Tuning a nanobody against an Ig-like domain

The target is an Ig-like domain of human V-set and immunoglobulin domain-containing protein 10-like 2: PALAPPALCTVMLWEPLGRPTCWSTATMGDQFIMLSCEWPGGEPPATLGWLDEQQQPLGGSSSSMAVHLLQAQEDLAGREFTCRGTHLLRTPDPHCHLQLE

The starting binder is a 123-residue nanobody: QLQLQESGPGLVKPSETLSLTCTVSGGSVISSNVYNGWIRQPPGKGLEWIGHIFYNGRTAYNPSLENRVTISVDTSKNQFSLKLSSVTAADTAVYYCARYPIVPGSRTGKDVRGQGTLVTVSS

In silico complex, binder last:
Amino acid sequence: PALAPPALCTVMLWEPLGRPTCWSTATMGDQFIMLSCEWPGGEPPATLGWLDEQQQPLGGSSSSMAVHLLQAQEDLAGREFTCRGTHLLRTPDPHCHLQLE
Amino acid sequence: QLQLQESGPGLVKPSETLSLTCTVSGGSVISSNVYNGWIRQPPGKGLEWIGHIFYNGRTAYNPSLENRVTISVDTSKNQFSLKLSSVTAADTAVYYCARYPIVPGSRTGKDVRGQGTLVTVSS
Repeated sequence: PALAPPALCTVMLWEPLGRPTCWSTATMGDQFIMLSCEWPGGEPPATLGWLDEQQQPLGGSSSSMAVHLLQAQEDLAGREFTCRGTHLLRTPDPHCHLQLE
Repeated sequence: QLQLQESGPGLVKPSETLSLTCTVSGGSVISSNVYNGWIRQPPGKGLEWIGHIFYNGRTAYNPSLENRVTISVDTSKNQFSLKLSSVTAADTAVYYCARYPIVPGSRTGKDVRGQGTLVTVSS
């Protein structure tokens, strides 16, 4: 009985399933809002990043999941944020939009 | 009532591994409608997300820390843990464990978290 041959290690690429999902959580007694976004399952993993209402980055990109912490401000209610997912096998880039209450 | 409590050493020497445990009481550490994680706040600075672990064992970590961080679950003790290797003074912070709801849609979920534990990295 021999181990499987190395030729079974063919590199395969595939896209993540569906589209990014996103949500928010109040943390530290409502002092912070945690924006979370995930899009698991791709090979290579998807790259995710949060964008503000002007579509400007809110920190760095992450693979498969992006988290951004917002410090509570006087008027966060009603603001919109966008999680953008990037994957080489998926165009156009899908988005998940989140409006804070 | 569900509660979370951090435990572990309050003082860690540089280059060593910071190790903290969060004990969950009043509910199961594993549930498909929650995920567990760690956040920290250095003195006088903003909050920093460290990472999460989901019920199926999948983890997600802050990219700035991911080479040094491991989060794990021990269901037999109803605990989840944080290990942060190769610490420096920059890792001095109050560390909080937290449990987050998985709530789809526009509603903002609320965490359940511990009271926090100060870990000081000092020689």

The site lies mostly on the target's strands. The binder's CDR3 loop runs along target residues Trp23 to Thr27, while its framework and CDR2 cover the target's hydrophobic Met28, Phe32, Met65, Val67 and Leu69. Numbering is sequential along each chain, with no antibody scheme. All structures and binding changes here are computed predictions, not measurements.

Round 1 tries Y35N in CDR1, where Tyr35 rests against target Trp23 and hydrogen-bonds to it. What the change does is boost predicted binding, and it is carried forward. Asn35 only grazes target Trp23 and Met65, but the binder's Pro101 now meets target Thr25, and its Ser106 meets target Glu101. Removing the ring may give CDR3 room to settle.

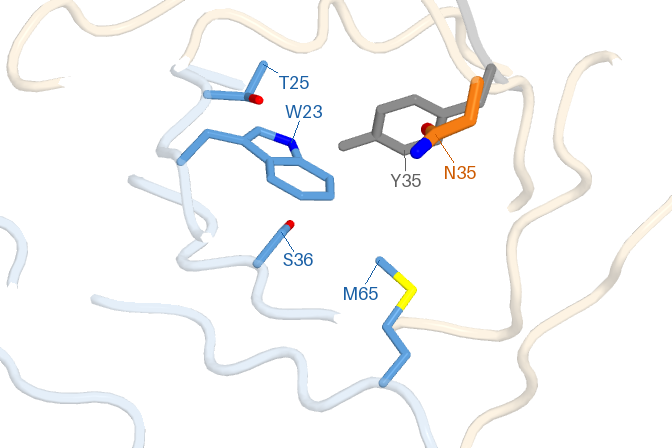
Y35N beside target Trp23, Thr25 and Met65, with the old side chain gray, the new one orange and target residues blue. Each close-up shows one of several predicted models, with close polar atoms joined by dashes; only those that persist from model to model count as bonds in the text.

Round 2 is Y100D/R107N/D111I, in CDR3. Tyr100 lies against target Thr25 and Met34, Arg107 skims the surface, and Asp111 hydrogen-bonds to target Thr27 and the Ala26 backbone. The predicted binding call is a large loss. All three replacements find contacts, including hydrogen bonds from Asp100 to target Trp23 and Ser36, yet some framework packing disappears, as does the salt bridge from binder Arg58 to target Glu38. New local contacts apparently come at a cost elsewhere.

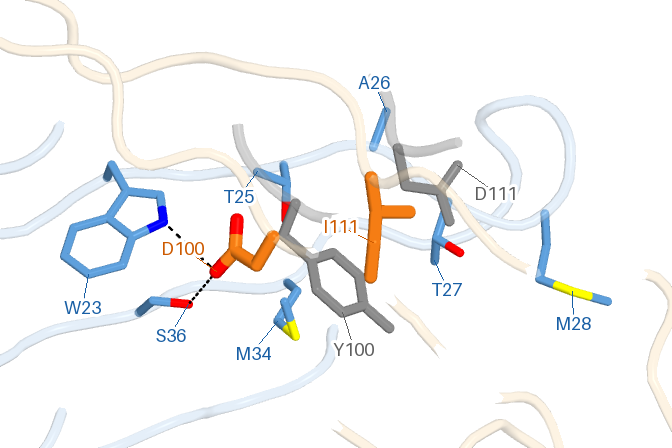
D111I and Y100D near target Trp23, Thr25, Thr27 and Met34.

Round 3 makes T108S/K110S/D111N. Besides Asp111, this alters Thr108, which hydrogen-bonds to target Ser24 and lies along Thr25 and Ala26, and Lys110, which pairs with target Asp30. Once these are introduced, the nanobody is predicted to be a far weaker binder. It cannot be placed reliably on the target, so no single change can be blamed.

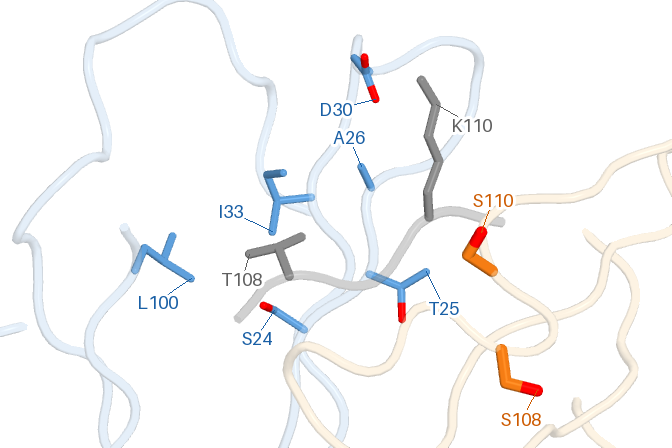
T108S and K110S overlaid on the earlier model, near target Ser24, Ala26 and Asp30.

Round 4 tests P101A/I102V/D111A. Pro101 touches target Thr25, Ile102 touches target Trp23, and Asp111 holds target Ala26 and Thr27. Adding these changes should make binding much weaker, according to the prediction. No dependable arrangement emerges; trimming three contact residues together may leave the loop poorly supported.

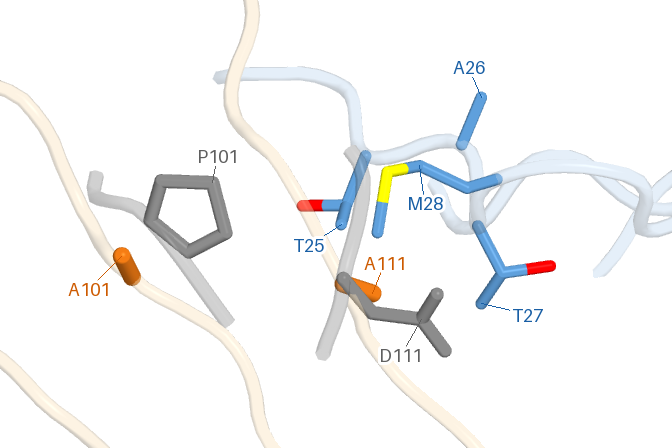
D111A and P101A beside target Thr25 to Met28.

Round 5 brings R58S/G105N/S106D. Arg58, in CDR2, pairs with target Glu38 and leans on Pro40. Gly105 brushes target Cys22 and Leu98, and Ser106 hydrogen-bonds to target Glu101. With these introduced, predicted affinity falls sharply. The binder docks differently, with Ser58 against target Ser62 and neither Asn105 nor Asp106 in lasting contact. Losing a salt bridge and putting an acid near target Glu101 could both contribute.

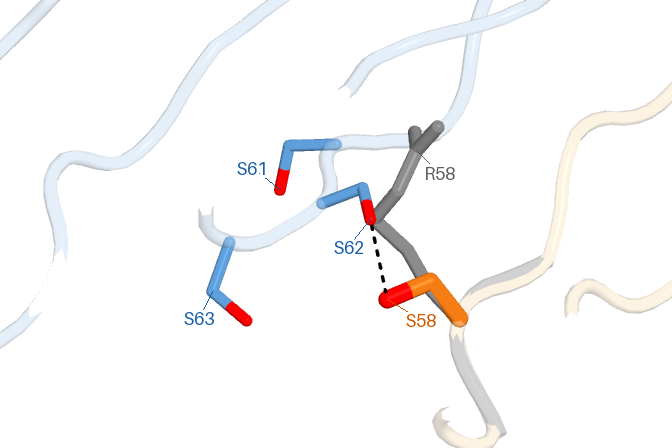
R58S near target Ser61, Ser62 and Ser63, with the earlier binder overlaid on the variant.

Round 6 tries R58F alone, replacing the partner of target Glu38 and Pro40. What this does is greatly reduce predicted binding. Phe58 still reaches target Pro40 but cannot form the salt bridge, which suggests that the arginine's charge matters.

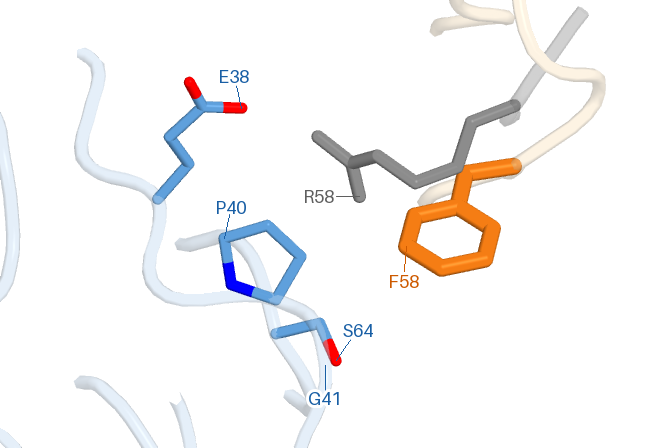
R58F beside target Glu38 and Pro40.

Round 7 is I102F/V103I/R107I. Ile102 sits against target Trp23, while Val103 and Arg107 make only glancing contacts. The computed call is a loss. Phe102 reaches target Trp23 and Glu38, and binder Gly105 gains a backbone hydrogen bond to target Cys22, while binder Ser106 stops packing against target Glu101. These contacts do not clearly explain the decline.

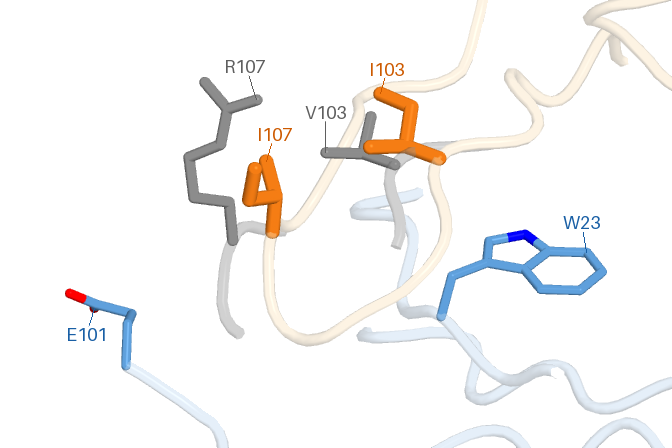
R107I and V103I with target Trp23 and Glu101.

Round 8 makes G105D, at the glycine that brushes target Cys22 and Leu98. The nanobody becomes a much weaker binder in the prediction, with no trustworthy placement. Glycine allows backbone angles that other residues resist, and the loop may need that freedom here.

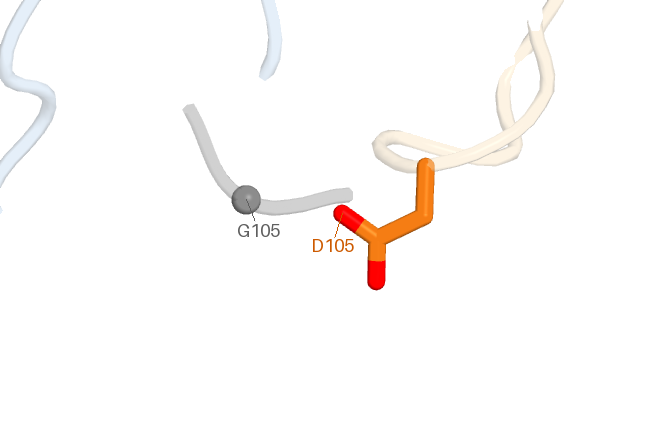
G105D overlaid on the earlier model, with no target residue close enough to draw.

Round 9 tests D111G, at the residue bonded to target Ala26 and Thr27. This is expected to make binding weaker. Gly111 keeps the backbone hydrogen bond to target Ala26 but loses both the bond and the packing with Thr27, so the aspartate side chain seems to add a grip of its own.

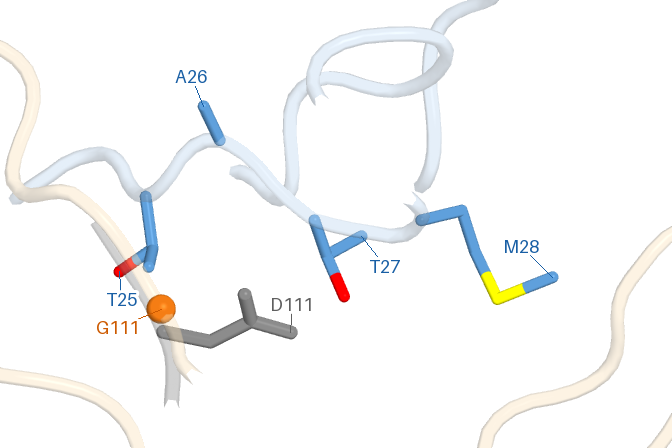
D111G beside target Ala26 and Thr27.

Round 10 tries V103L, where Val103 hardly reaches target Trp23. Predicted affinity holds about steady, and the change is not kept. Leu103 is just as peripheral, which may be why it matters little. Binder Ser106 loses its packing against target Glu101 at no evident cost.

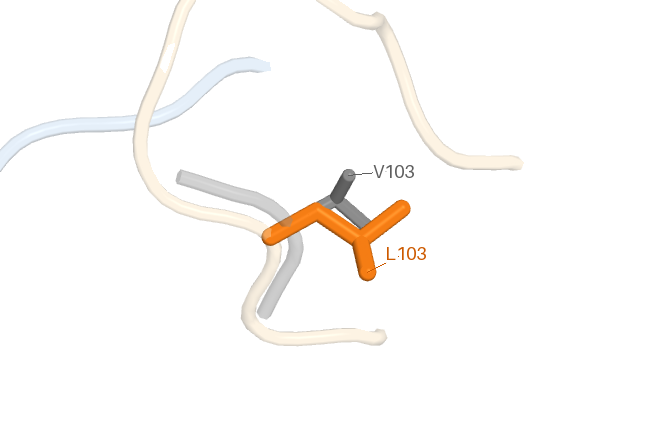
V103L, with no target residue close enough to draw.

Round 11 combines N35Y/V103T/G105D, at three positions in only light contact with the target. What the set does is cut predicted binding steeply. The binder shifts to another orientation, with Tyr35 on target Met34, Thr103 grazing target Trp23 and Asp105 lacking a steady partner. Rounds 1 and 8 already argue against both Tyr35 and Asp105, so this says little about Thr103.

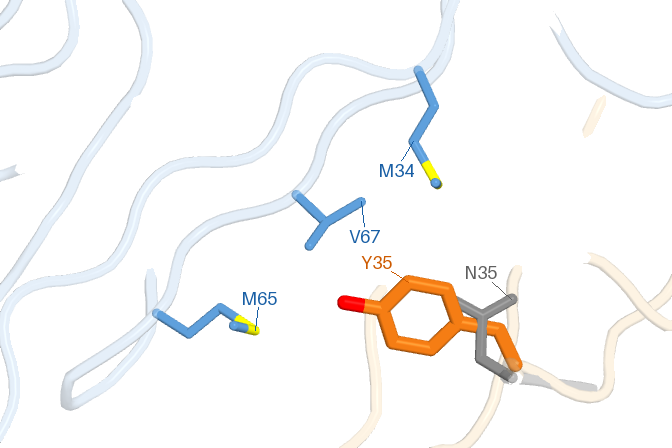
N35Y near target Met34, Met65 and Val67, with the earlier binder overlaid on the variant.

Round 12 is I102P, replacing a side chain that rests on target Trp23. The predicted call is a large loss, and the complex has no reliable geometry. Proline both removes the branched side chain and restricts the backbone, and either could unsettle CDR3.

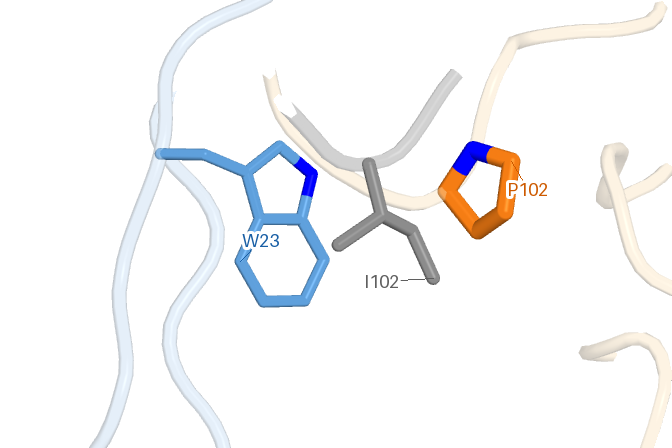
I102P beside target Trp23.

Round 13 makes Y100G/I102G/G109P. Tyr100 covers target Thr25 and Met34, Ile102 meets target Trp23, and Gly109 pairs backbone to backbone with target Ser24 and Ala26. The result is modelled as a far weaker binder, with no convincing fit. Two packing side chains are gone, and proline lacks the amide hydrogen used in strand pairing, so there are several plausible causes.

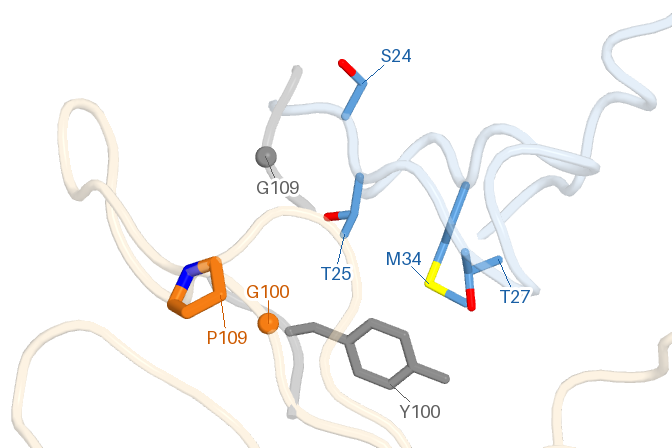
Y100G and G109P overlaid on the earlier model, near target Ser24, Thr25 and Met34.

Round 14 tests N35L/Y100L/T108V. Asn35 is at the fringe, Tyr100 lies on target Thr25 and Met34, and Thr108 hydrogen-bonds to target Ser24. Adding these is predicted to weaken binding. Leu35 and Leu100 keep their predecessors' partners, while Val108 retains target Thr25 and Ala26 but loses Ser24. Binder Ile39 also moves from target Met28 to Met34. The missing threonine hydroxyl is a reasonable suspect, though it is not tested alone.

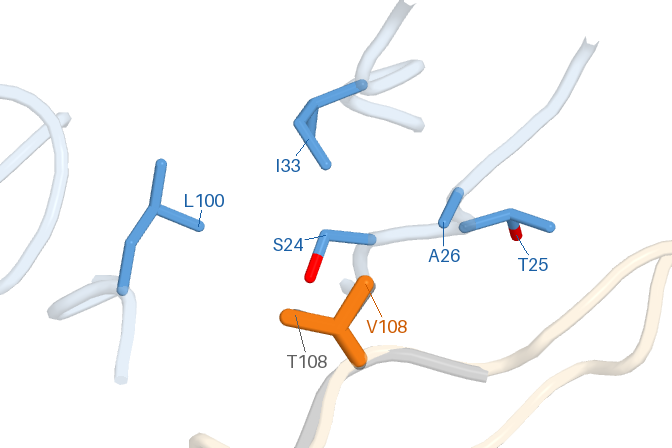
T108V beside target Ser24, Thr25 and Ala26.

Round 15 tries V103W, at the valine that skims target Trp23. With it introduced, computed affinity drops steeply, and the binder's position becomes uncertain. Since leucine is tolerated here, the much bulkier ring may be more than the loop can accommodate.

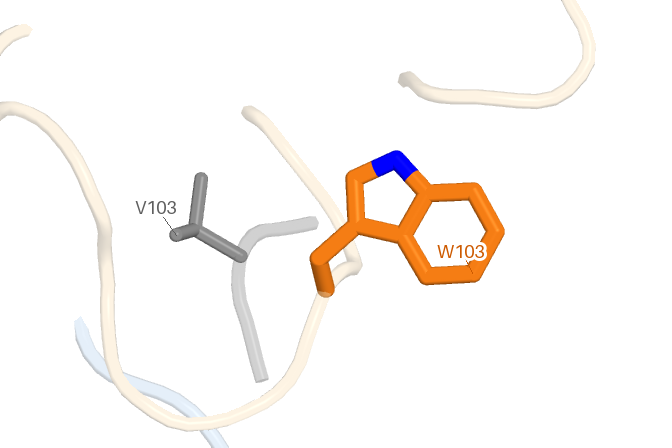
V103W overlaid on the earlier model, with no target residue close enough to draw.

Round 16 makes S106G, where Ser106 hydrogen-bonds to target Glu101. What this does is leave predicted binding about as it was, so the best design so far still carries only Y35N. Gly106 just brushes the target, and binder Ile39 trades target Met28 for Leu69. The serine's hydrogen bond appears dispensable.

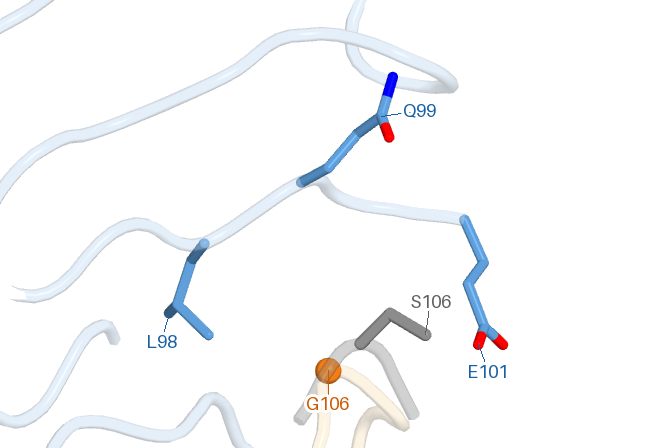
S106G near target Leu98, Gln99 and Glu101.

Round 17 combines R58S/I102P/D111G, at residues that engage target Glu38, Trp23 and Thr27, respectively. The computed call is a large loss, with no credible docking to inspect. That fits the earlier rounds, in which I102P and D111G each hurt alone.

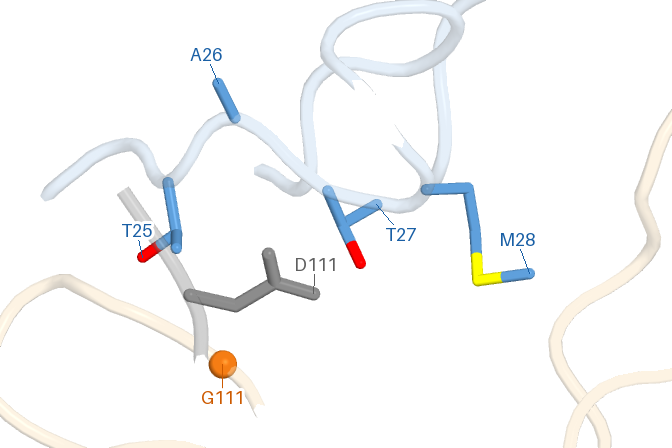
D111G with target Thr25 to Met28.

Round 18 is Y100F/P104K/S106G. Tyr100 contacts target Thr25 and Met34, Pro104 grazes target Cys22 and Trp23, and Ser106 bonds to target Glu101. Once these are introduced, the nanobody is predicted to be a tighter binder, and all three are carried forward. Phe100 keeps the tyrosine's packing, Lys104 now lies against target Trp23, and Gly106 makes only faint contact. Lysine's long chain and positive charge suit an aromatic neighbor and may explain the gain, but neither P104K nor Y100F is tested alone.

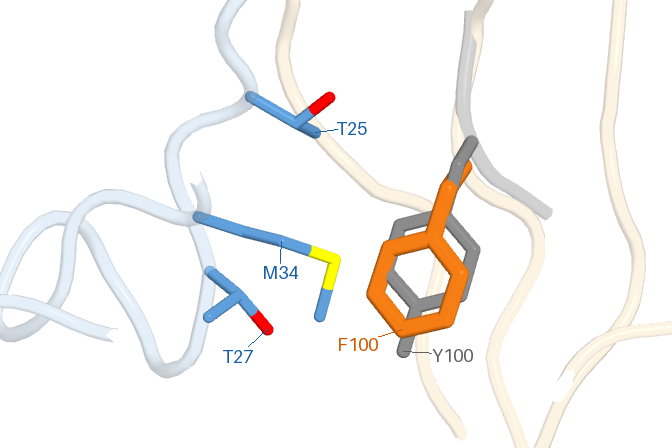
Y100F beside target Thr25, Thr27 and Met34.

Round 19 adds N35V to that design, where Asn35 lightly touches target Trp23 and Met65. Binding is expected to be little different, and the asparagine stays. Val35 has no persistent target contact, consistent with a position that contributes little directly.

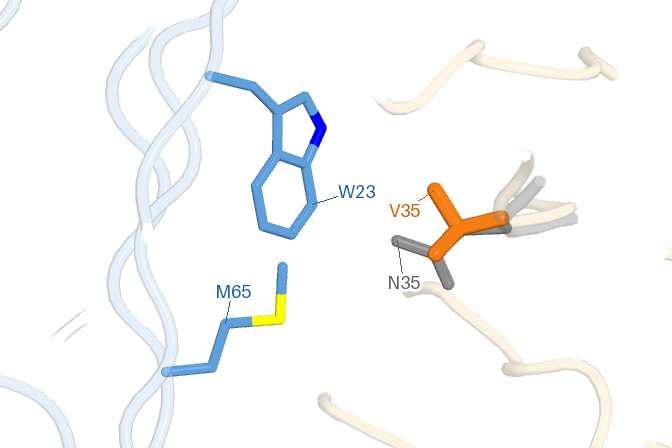
N35V near target Trp23 and Met65.

The best design overall carries Y35N/Y100F/P104K/S106G. It has a confidently modelled interface and is predicted to bind far better than the start. Its sequence is: QLQLQESGPGLVKPSETLSLTCTVSGGSVISSNVNNGWIRQPPGKGLEWIGHIFYNGRTAYNPSLENRVTISVDTSKNQFSLKLSSVTAADTAVYYCARFPIVKGGRTGKDVRGQGTLVTVSS

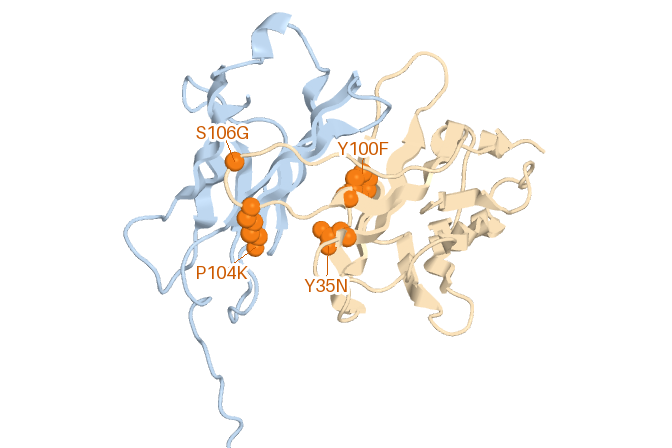
The final complex, with the target pale blue, the binder pale orange and the side chains changed by Y35N/Y100F/P104K/S106G as orange spheres.

For this target, the predictions favor a CDR3 that pairs with the strand at target Ser24 and Ala26, through the backbones of binder Gly109 and Asp111. Polar side chains accompany that pairing: Thr108 for target Ser24, Lys110 for target Asp30 and Asp111 for target Thr27, though only the last is tested alone. In CDR2, they favor the positive Arg58 opposite target Glu38.

The favored packing comes from an aromatic ring at binder position 100 over target Thr25 and Met34, Pro101 on target Thr25, and Ile102 and Lys104 against target Trp23. The binder's Ile39, Leu47, Trp49, Phe54 and Tyr96 cover the hydrophobic patch, although no round varies them. Position 35 does better with a small side chain than with tyrosine, and position 106 accepts serine or glycine. The things to avoid are losing the charge at 58, proline at 102, tryptophan at 103, aspartate in place of Gly105, and stripping the side chain from Asp111.